Designing a minibinder against a peptidase M1 C-terminal domain

How can a small protein cover a greasy patch while also satisfying the charges around it? That is the problem posed by this target, a peptidase M1 leukotriene A4 hydrolase/aminopeptidase C-terminal domain-containing protein from Euteleostomi. Its largely helical site mixes tryptophan, leucine and valines with arginines, lysines and histidine. Nonpolar side chains benefit from burial, whereas charged ones need water or a partner.

Target sequence: MALDRELKRSRERKRRIDGDRQIEVRHRWCELVVKHKYAQAYGDVEHFLIHDQAMGVYLYGELMVQEDSRQQALARRCLSLVQNEMDQSARRVVEEMVL

Starting binder, 69 residues: MSLEDAFDFIVQSQDEETKKKMKKKFKELRKLKPKEFRQEFLDLAREFFDDEDAETLADIILEFFEEEQ

This is the structural model for those sequences.
Amino acid sequence: MALDRELKRSRERKRRIDGDRQIEVRHRWCELVVKHKYAQAYGDVEHFLIHDQAMGVYLYGELMVQEDSRQQALARRCLSLVQNEMDQSARRVVEEMVL
Amino acid sequence: MSLEDAFDFIVQSQDEETKKKMKKKFKELRKLKPKEFRQEFLDLAREFFDDEDAETLADIILEFFEEEQ
């Protein structure tokens, strides 16, 4: 019983660490996709902005700075999908970049 | 994203002859152990991308490689 609880706690810690690393990996993938204008993977960028909103603030800036109409439209669409659930200070920053 | 997506990203700007050659090389890399796979993939990515981007791609692809093992 005590050993079983220790194993369970260890698995939970590992899952949290793995989850945080995967968020960083997905963020870095999206940055490469945006930097290289790899339109085949813009669906991954959209998914990231909708589901990983805390890290997504930086990616909105990257999409707008590229001055690419497809990337700017992607940023605006993603913002419209999540703006009501975003943290208010992050929403204000993103809206100033995108709208 | 999949292993193939990462390889397609690396070779996106190459002609079809080069893409075939690199896809054959990719099949051989998939037979390696994870640490060796990452290093060989990194060496391949460095042919086309700067060190920072190549390291990022190597980290990304290793995540998917280990999930498939």

All structures and effects on binding described here are computed estimates, untested by experiment. Each candidate carries one or two replacements in the binder and is compared with the incumbent, the best design so far.

1. Consider isoleucine in place of Glu63, a fourth-helix residue that rests against target Arg21 and Val25 and forms a salt bridge with that arginine. Does it raise, lower or preserve predicted binding? Result: It roughly preserves it, and the incumbent stays. Ile63 touches only Val25. The salt bridge appears dispensable, perhaps because a nonpolar contact compensates.

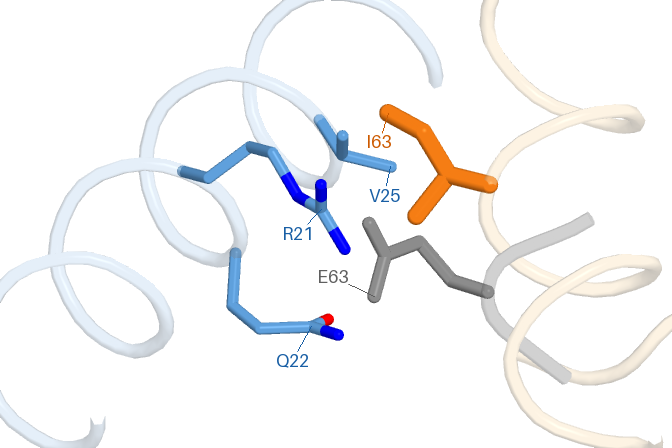
Isoleucine in place of Glu63 near target Arg21, Gln22 and Val25, with the old side chain gray, the new one orange and target residues blue. These views use one predicted model apiece and draw its polar contacts as dashes; the discussion ignores those that don't recur across predictions.

2. Loop residue Phe49 leans on target His36. Asp53, in the fourth helix, touches target Leu32, pairs with Lys35 and hydrogen-bonds to His36. Would methionine in place of Phe49, with glycine in place of Asp53, make the binder better? Result: Probably not; it looks far worse, and no reliable complex emerges. Glycine removes the polar links and may loosen the helix, though methionine could share the blame.

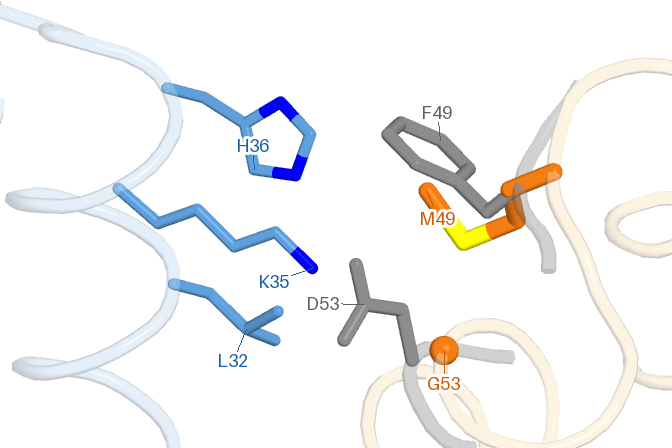
Glycine at 53 and methionine at 49, overlaid on the earlier design's pose beside target Leu32, Lys35 and His36.

3. Phe9, in the first helix, nestles among target Trp29, Leu32, His36 and Tyr38, while Glu63 pairs with Arg21. We need a binder at least as good as the incumbent. Does histidine in place of Phe9, with aspartate in place of Glu63, clear that bar? Result: No, it is predicted to fall far short, with its placement uncertain. A polar ring may suit this greasy spot poorly, but the shorter acid is not tested separately.

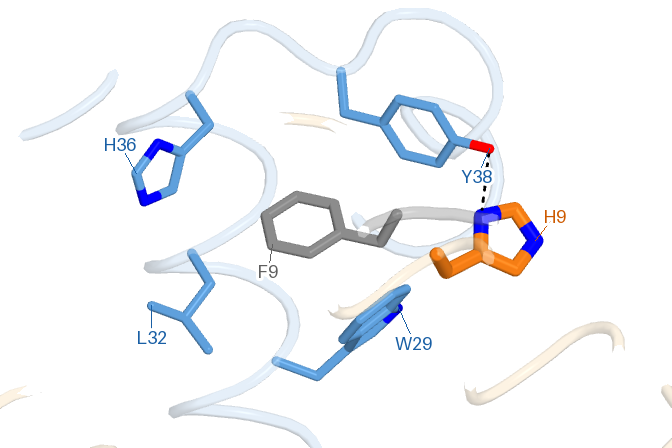
Histidine in place of Phe9, with target Trp29, Leu32, His36 and Tyr38.

4. Leu57, in the fourth helix, lies against target Leu32. Does histidine in place of Leu57 disrupt association? Result: Yes, modelled association is weakened, and the binder has no dependable position. Burying histidine's nitrogens where two leucines met probably costs more than it returns.

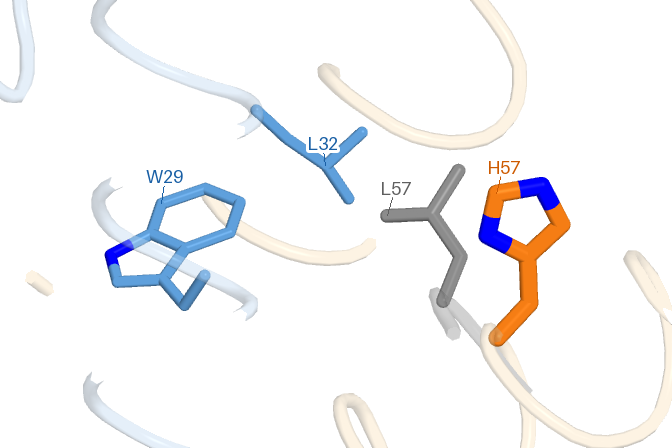
Histidine in place of Leu57, beside target Trp29 and Leu32.

5. Asp53 engages target Leu32, Lys35 and His36, and Glu63 reaches Arg21 and Val25. Up, down or flat: predicted binding with glycine in place of Asp53 and aspartate in place of Glu63? Result: Sharply down, with no trustworthy arrangement of the chains. Losing the Asp53 links is a plausible cause, although both replacements have appeared only in pairs that fared badly.

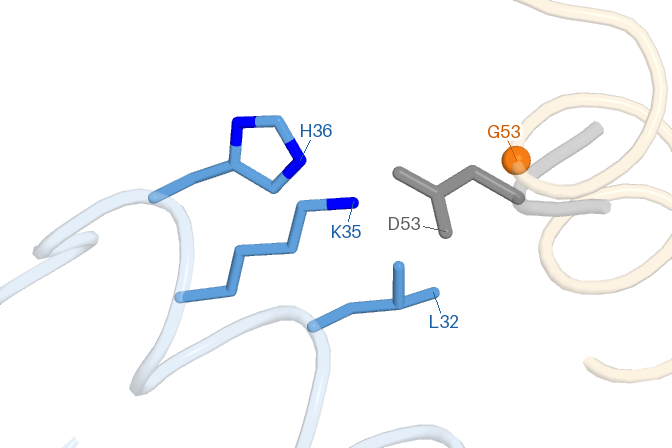
Glycine at 53, superimposed on the earlier design's pose near target Leu32, Lys35 and His36.

6. Asp8, in the first helix, only grazes target Tyr38, and loop residue Gln12 rests on that ring. Rate arginine in place of Asp8, with asparagine in place of Gln12: helps, hurts or neutral? Result: About neutral in the prediction, so neither is kept. Arg8 still just brushes Tyr38, while Asn12 keeps the ring contact and hydrogen-bonds to target Gln40. This edge seems to tolerate different polar residues.

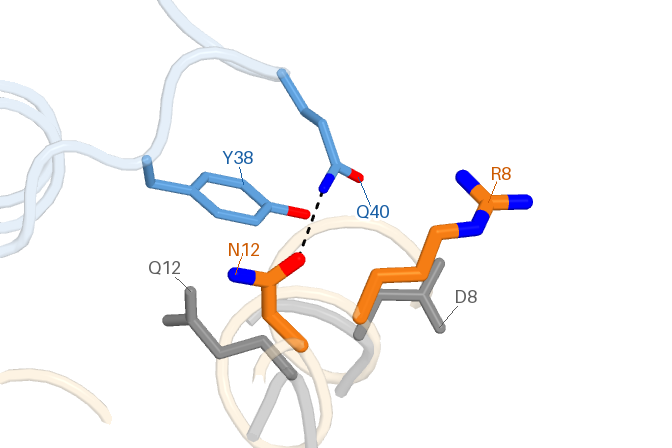
Arginine at 8 and asparagine at 12, with target Tyr38 and Gln40.

7. Consider glycine in place of Asp50, a loop residue that forms a salt bridge with target Lys35. Does it raise, lower or preserve predicted binding? Result: It lowers it greatly, leaving the docking unresolved. This single replacement shows that Asp50 matters, probably through its charge and perhaps also by steadying the loop.

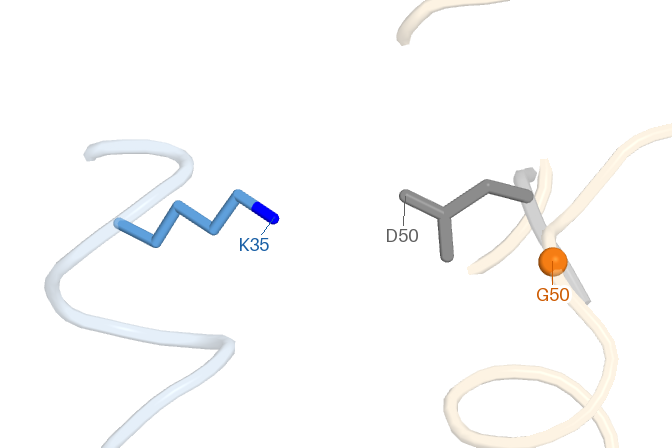
Glycine in place of Asp50, near target Lys35.

8. Neither Val11 in the first helix nor Phe64 in the fourth makes lasting contact with the target. Would isoleucine in place of Val11, with leucine in place of Phe64, make the binder better? Result: Probably, yes, and this candidate becomes the incumbent, carrying both forward. The new residues also stay clear of the target, and binder Ile60 loses its contact with target Val25. The contacts do not explain the gain; better packing within the binder is one possibility.

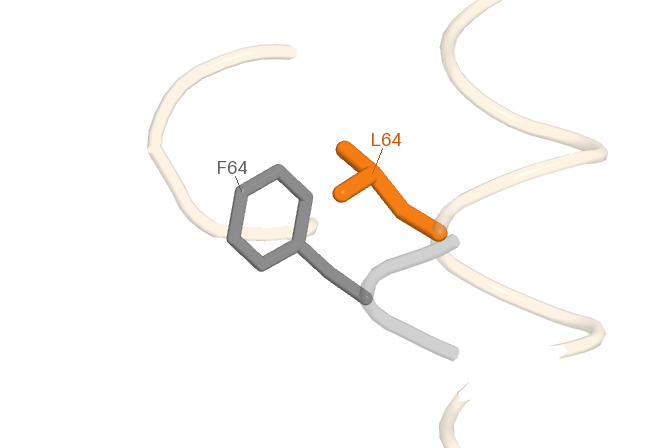
Leucine in place of Phe64, with no target residue close enough to draw.

9. Asp53 now lies against target Leu32 and Lys35, still pairing with the lysine and hydrogen-bonding to His36. Does glutamate in place of Asp53 at least match the incumbent? Result: No, it is predicted to fall short. Glu53 retains the polar bonds but no longer nestles against Lys35. Binder Thr56 gains a hydrogen bond to target Arg28, and Ile60 regains Val25. Charge alone seems insufficient: the shorter acid probably fits better.

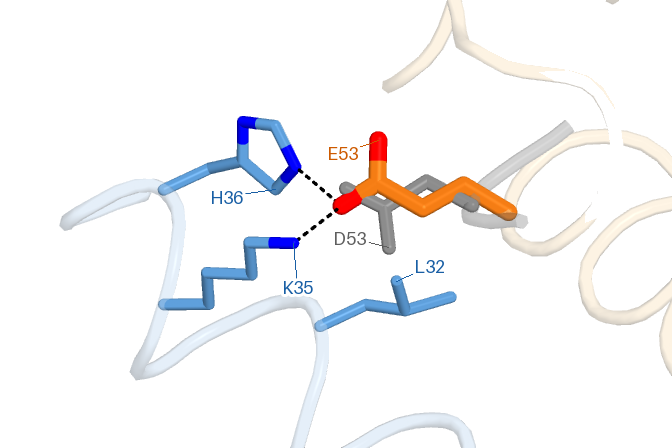
Glutamate in place of Asp53, with target Leu32, Lys35 and His36.

10. Met1, at the binder's tip, sits on target Trp29, and Gln12 on Tyr38. Does lysine in place of Met1, with tryptophan in place of Gln12, disrupt association? Result: Yes, severely, according to the model. Lys1 only skims target Trp29 and Asp44, while Trp12 keeps the Tyr38 contact. Losing methionine's nonpolar cover on Trp29 may be costly, though the bulky ring at 12 could contribute.

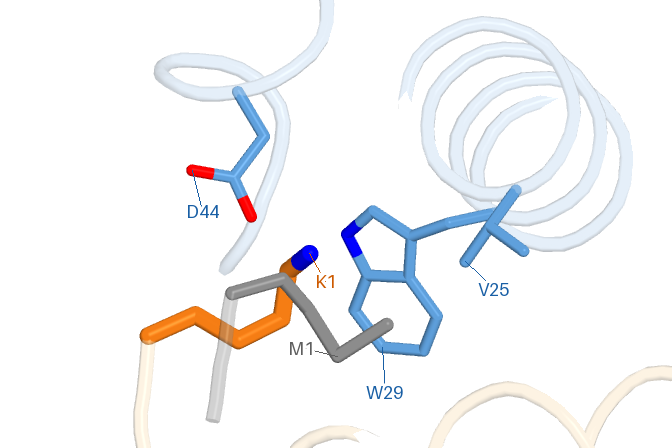
Lysine in place of Met1, near target Val25, Trp29 and Asp44.

11. Asp8 sits at the fringe of target Tyr38, and Asp53 links Lys35 and His36. Up, down or flat: predicted binding with tyrosine in place of Asp8 and leucine in place of Asp53? Result: Far down, without a convincing complex. Leucine resembles aspartate in shape but offers neither charge nor side-chain hydrogen bonds, a likely problem here. Tyrosine's share is unknown.

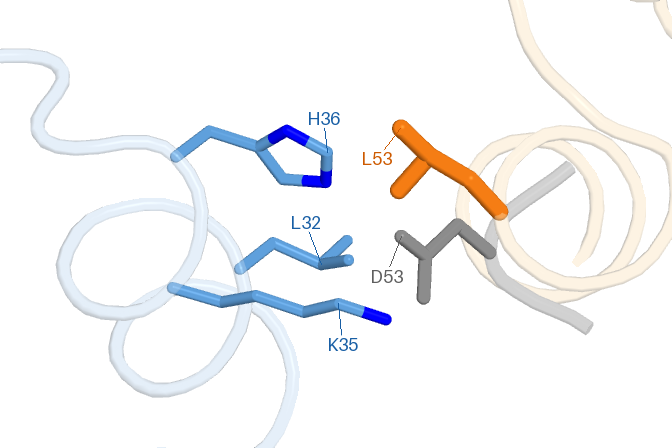
Leucine at 53, laid onto the earlier design's pose beside target Leu32, Lys35 and His36.

12. Asp5, in the first helix, lies near the like-charged target Asp44, and Gln12 touches Tyr38. Rate methionine in place of Asp5, with leucine in place of Gln12: helps, hurts or neutral? Result: It hurts predicted binding. Met5 touches target Ala41 and makes a backbone hydrogen bond to Tyr38, on which Leu12 also rests. Elsewhere some contacts form, but binder Asp53 and Glu63 fit less closely against target Lys35 and Arg21. Any relief of repulsion may be outweighed by that shift.

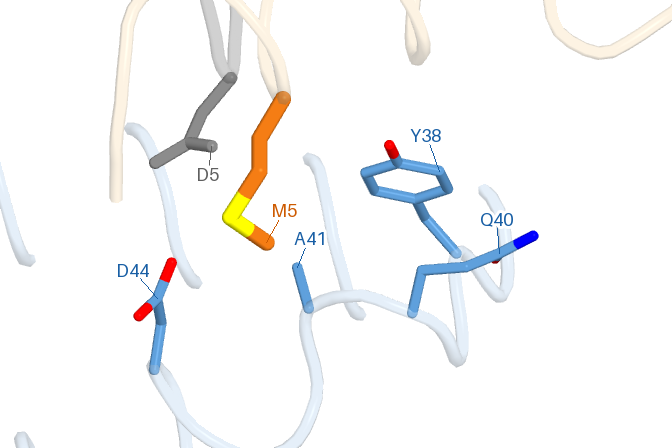
Methionine in place of Asp5, with target Tyr38, Gln40, Ala41 and Asp44.

13. Consider tyrosine in place of Asp53, the partner of target Lys35 and His36, with tryptophan in place of Asp59, which lies along target Arg28 and pairs with its charge. Does this raise, lower or preserve predicted binding? Result: It lowers it steeply, and no secure binding mode is found. Large rings displace acids that faced positive charges, so lost attraction and crowding are both plausible.

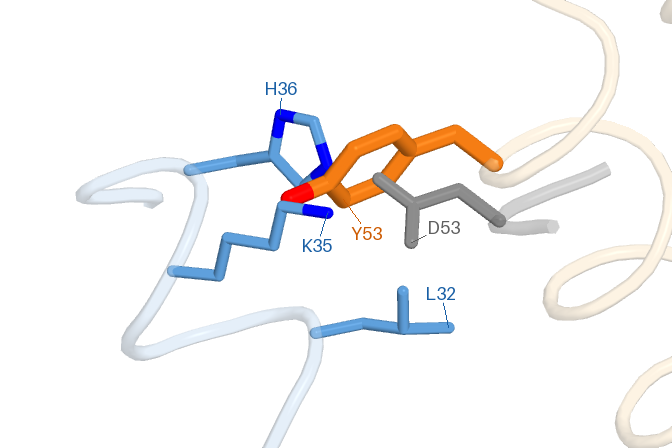
Tyrosine at 53, placed on the earlier design's pose near target Leu32, Lys35 and His36.

14. Glu17, in the second helix, has no regular target contact, while Glu63 meets target Arg21 and Val25. Would lysine in place of Glu17, with tyrosine in place of Glu63, make the binder better? Result: Probably, yes, and both enter the new incumbent. Tyr63 gives up the salt bridge but spreads across Arg21, Gln22 and Val25. Binder Thr56 hydrogen-bonds to target Arg28, and Ile60 recovers Val25. A broad ring may cover this surface better than glutamate or isoleucine, although Lys17, still away from the target, could help indirectly.

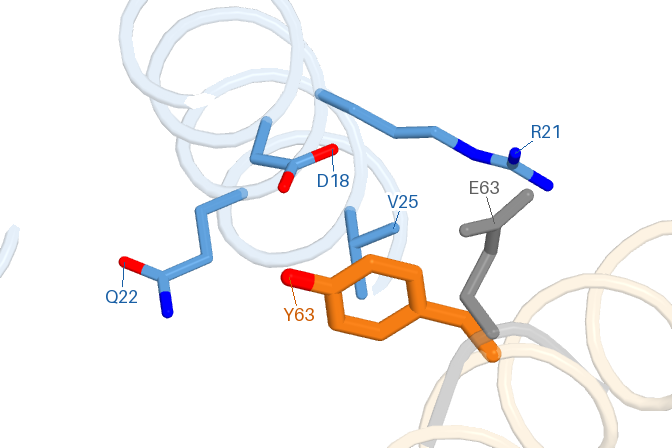
Tyrosine in place of Glu63, with target Asp18, Arg21, Gln22 and Val25.

15. Phe49 touches target His36, and Ile60, in the fourth helix, fits among Val25, Arg28 and Trp29. Does histidine in place of Phe49, with tyrosine in place of Ile60, at least equal the incumbent? Result: No, the prediction puts it behind. His49 lets go of the target. Tyr60 hydrogen-bonds to target Trp29 and Asp44 but leaves Arg28. Despite other new contacts, the salt bridge from binder Asp50 to target Lys35 disappears, which may outweigh the gains.

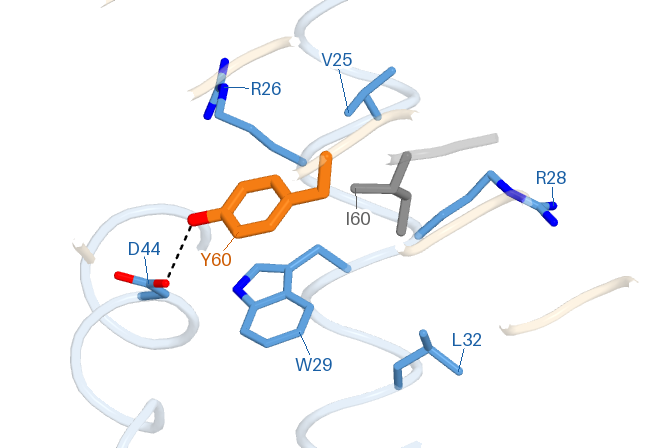
Tyrosine in place of Ile60, among target Val25, Arg26, Arg28, Trp29, Leu32 and Asp44.

16. Does leucine in place of Ile60, with its seat on target Val25, Arg28 and Trp29, disrupt association? Result: Yes, predicted association suffers. Leu60 holds Val25 and Trp29 but loses Arg28, as does binder Thr56's hydrogen bond. Since the two side chains are isomers, branching close to the backbone probably gives isoleucine the better fit.

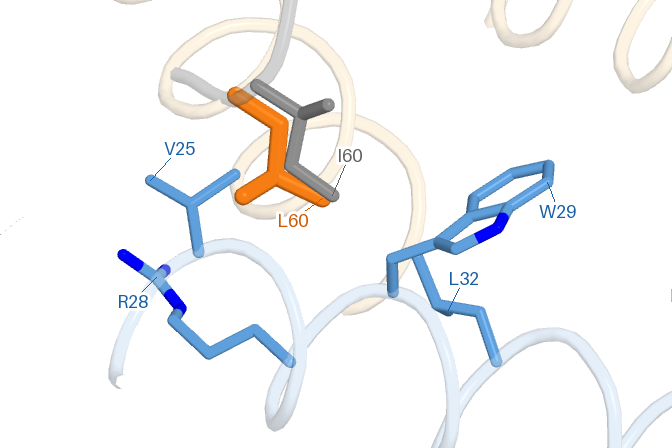
Leucine in place of Ile60, with target Val25, Arg28, Trp29 and Leu32.

17. Ile60 contacts target Val25, Arg28 and Trp29, and Tyr63 covers Arg21, Gln22 and Val25. Up, down or flat: predicted binding with glutamine in place of Ile60 and phenylalanine in place of Tyr63? Result: Down, by a wide margin. Gln60 touches Arg28 and hydrogen-bonds to the Val25 backbone but abandons Trp29. Phe63 keeps tyrosine's partners, so suspicion falls mainly on glutamine, though the missing hydroxyl may count.

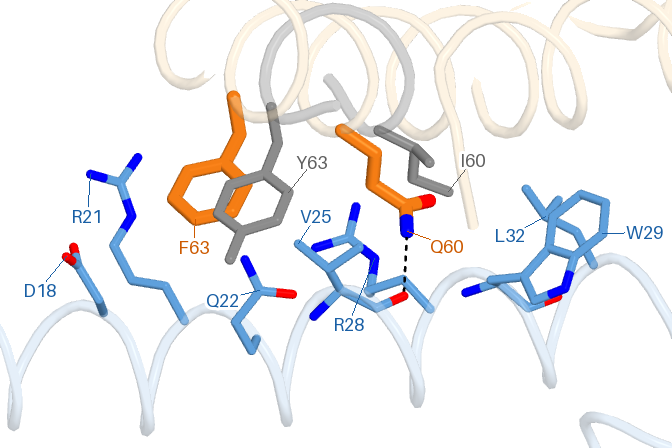
Glutamine at 60 and phenylalanine at 63, with target Asp18, Arg21, Gln22, Val25, Arg28, Trp29 and Leu32.

18. Phe9 sits among target Trp29, Leu32, His36 and Tyr38, and Asp59 pairs with Arg28. Rate glutamate in place of Phe9, with histidine in place of Asp59: helps, hurts or neutral? Result: It hurts badly in the model. Glu9 touches only target Trp29 and Ala41, and His59 meets Arg28 without a salt bridge. Binder Glu66 finds target Arg21, but Asp50 loses Lys35. A charge in the nonpolar hollow is a likely liability, though not isolated here.

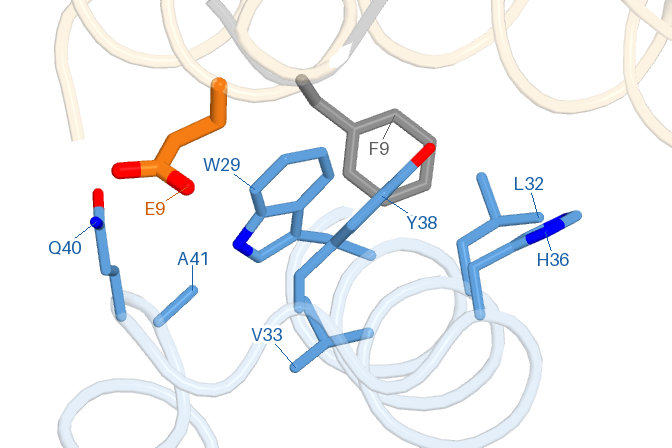
Glutamate in place of Phe9, with target Trp29, Leu32, Val33, His36, Tyr38, Gln40 and Ala41.

19. Consider isoleucine in place of Phe9, whose ring contacts target Trp29, Leu32, His36 and Tyr38. Does it raise, lower or preserve predicted binding? Result: It raises it, and the replacement is kept. Ile9 retains those partners and adds Val33. Binder Met1 gains a backbone hydrogen bond to target Asp44, while Asp5 touches Trp29 and hydrogen-bonds to Tyr38. A smaller, still nonpolar side chain may let the first helix settle closer.

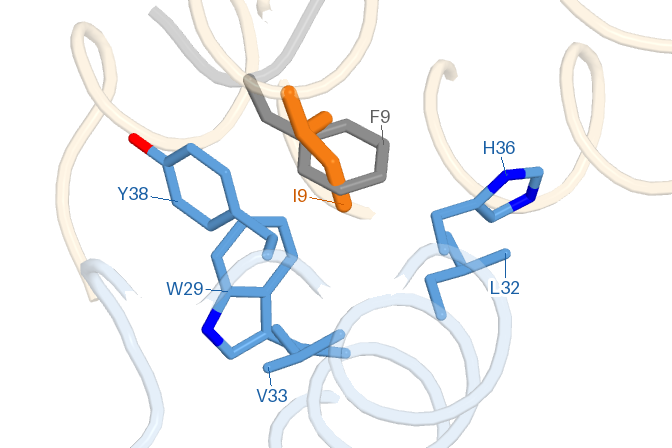
Isoleucine in place of Phe9, among target Trp29, Leu32, Val33, His36 and Tyr38.

This candidate is the best overall. It carries Ile9, Ile11, Lys17, Tyr63 and Leu64, has a confidently modelled interface, and is predicted to bind far better than the starting design.

Final binder: MSLEDAFDIIIQSQDEKTKKKMKKKFKELRKLKPKEFRQEFLDLAREFFDDEDAETLADIILYLFEEEQ

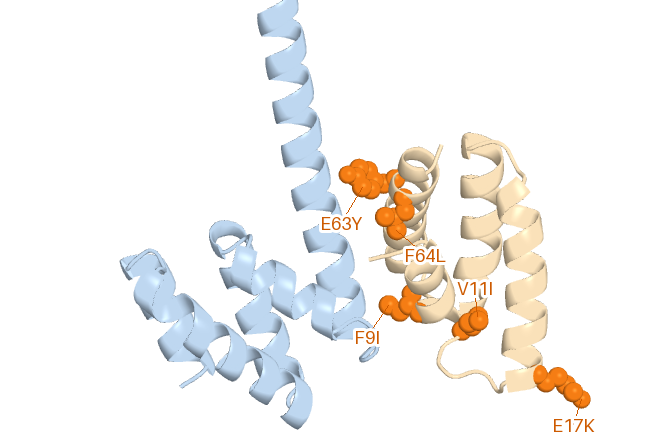
The whole final complex, with the target pale blue, the binder pale orange and side chains that differ from the start as orange spheres.

What does this target want? The predictions favor a nonpolar center over target Val25, Trp29, Leu32 and Val33, supplied by binder Ile9, Leu57 and Ile60, with Met1 alongside. Shape matters there: isoleucine does better than phenylalanine at 9 and better than leucine at 60.

Around that center, they favor short acids at binder positions 50 and 53, facing target Lys35, with Asp53 also bonding to His36. Binder Thr56 and Asp59 engage target Arg28, and Phe49 rests on His36, though none is tested alone. Tyr63 over target Arg21, Gln22 and Val25 is favored in company with Lys17, and the Ile11 and Leu64 pair helps without steady target contact.

The predictions argue against polar or charged side chains in the center, removing the acid at 50, and removing or lengthening the one at 53. An added hydrogen bond or a relieved repulsion is no guarantee of improvement if the surrounding fit deteriorates.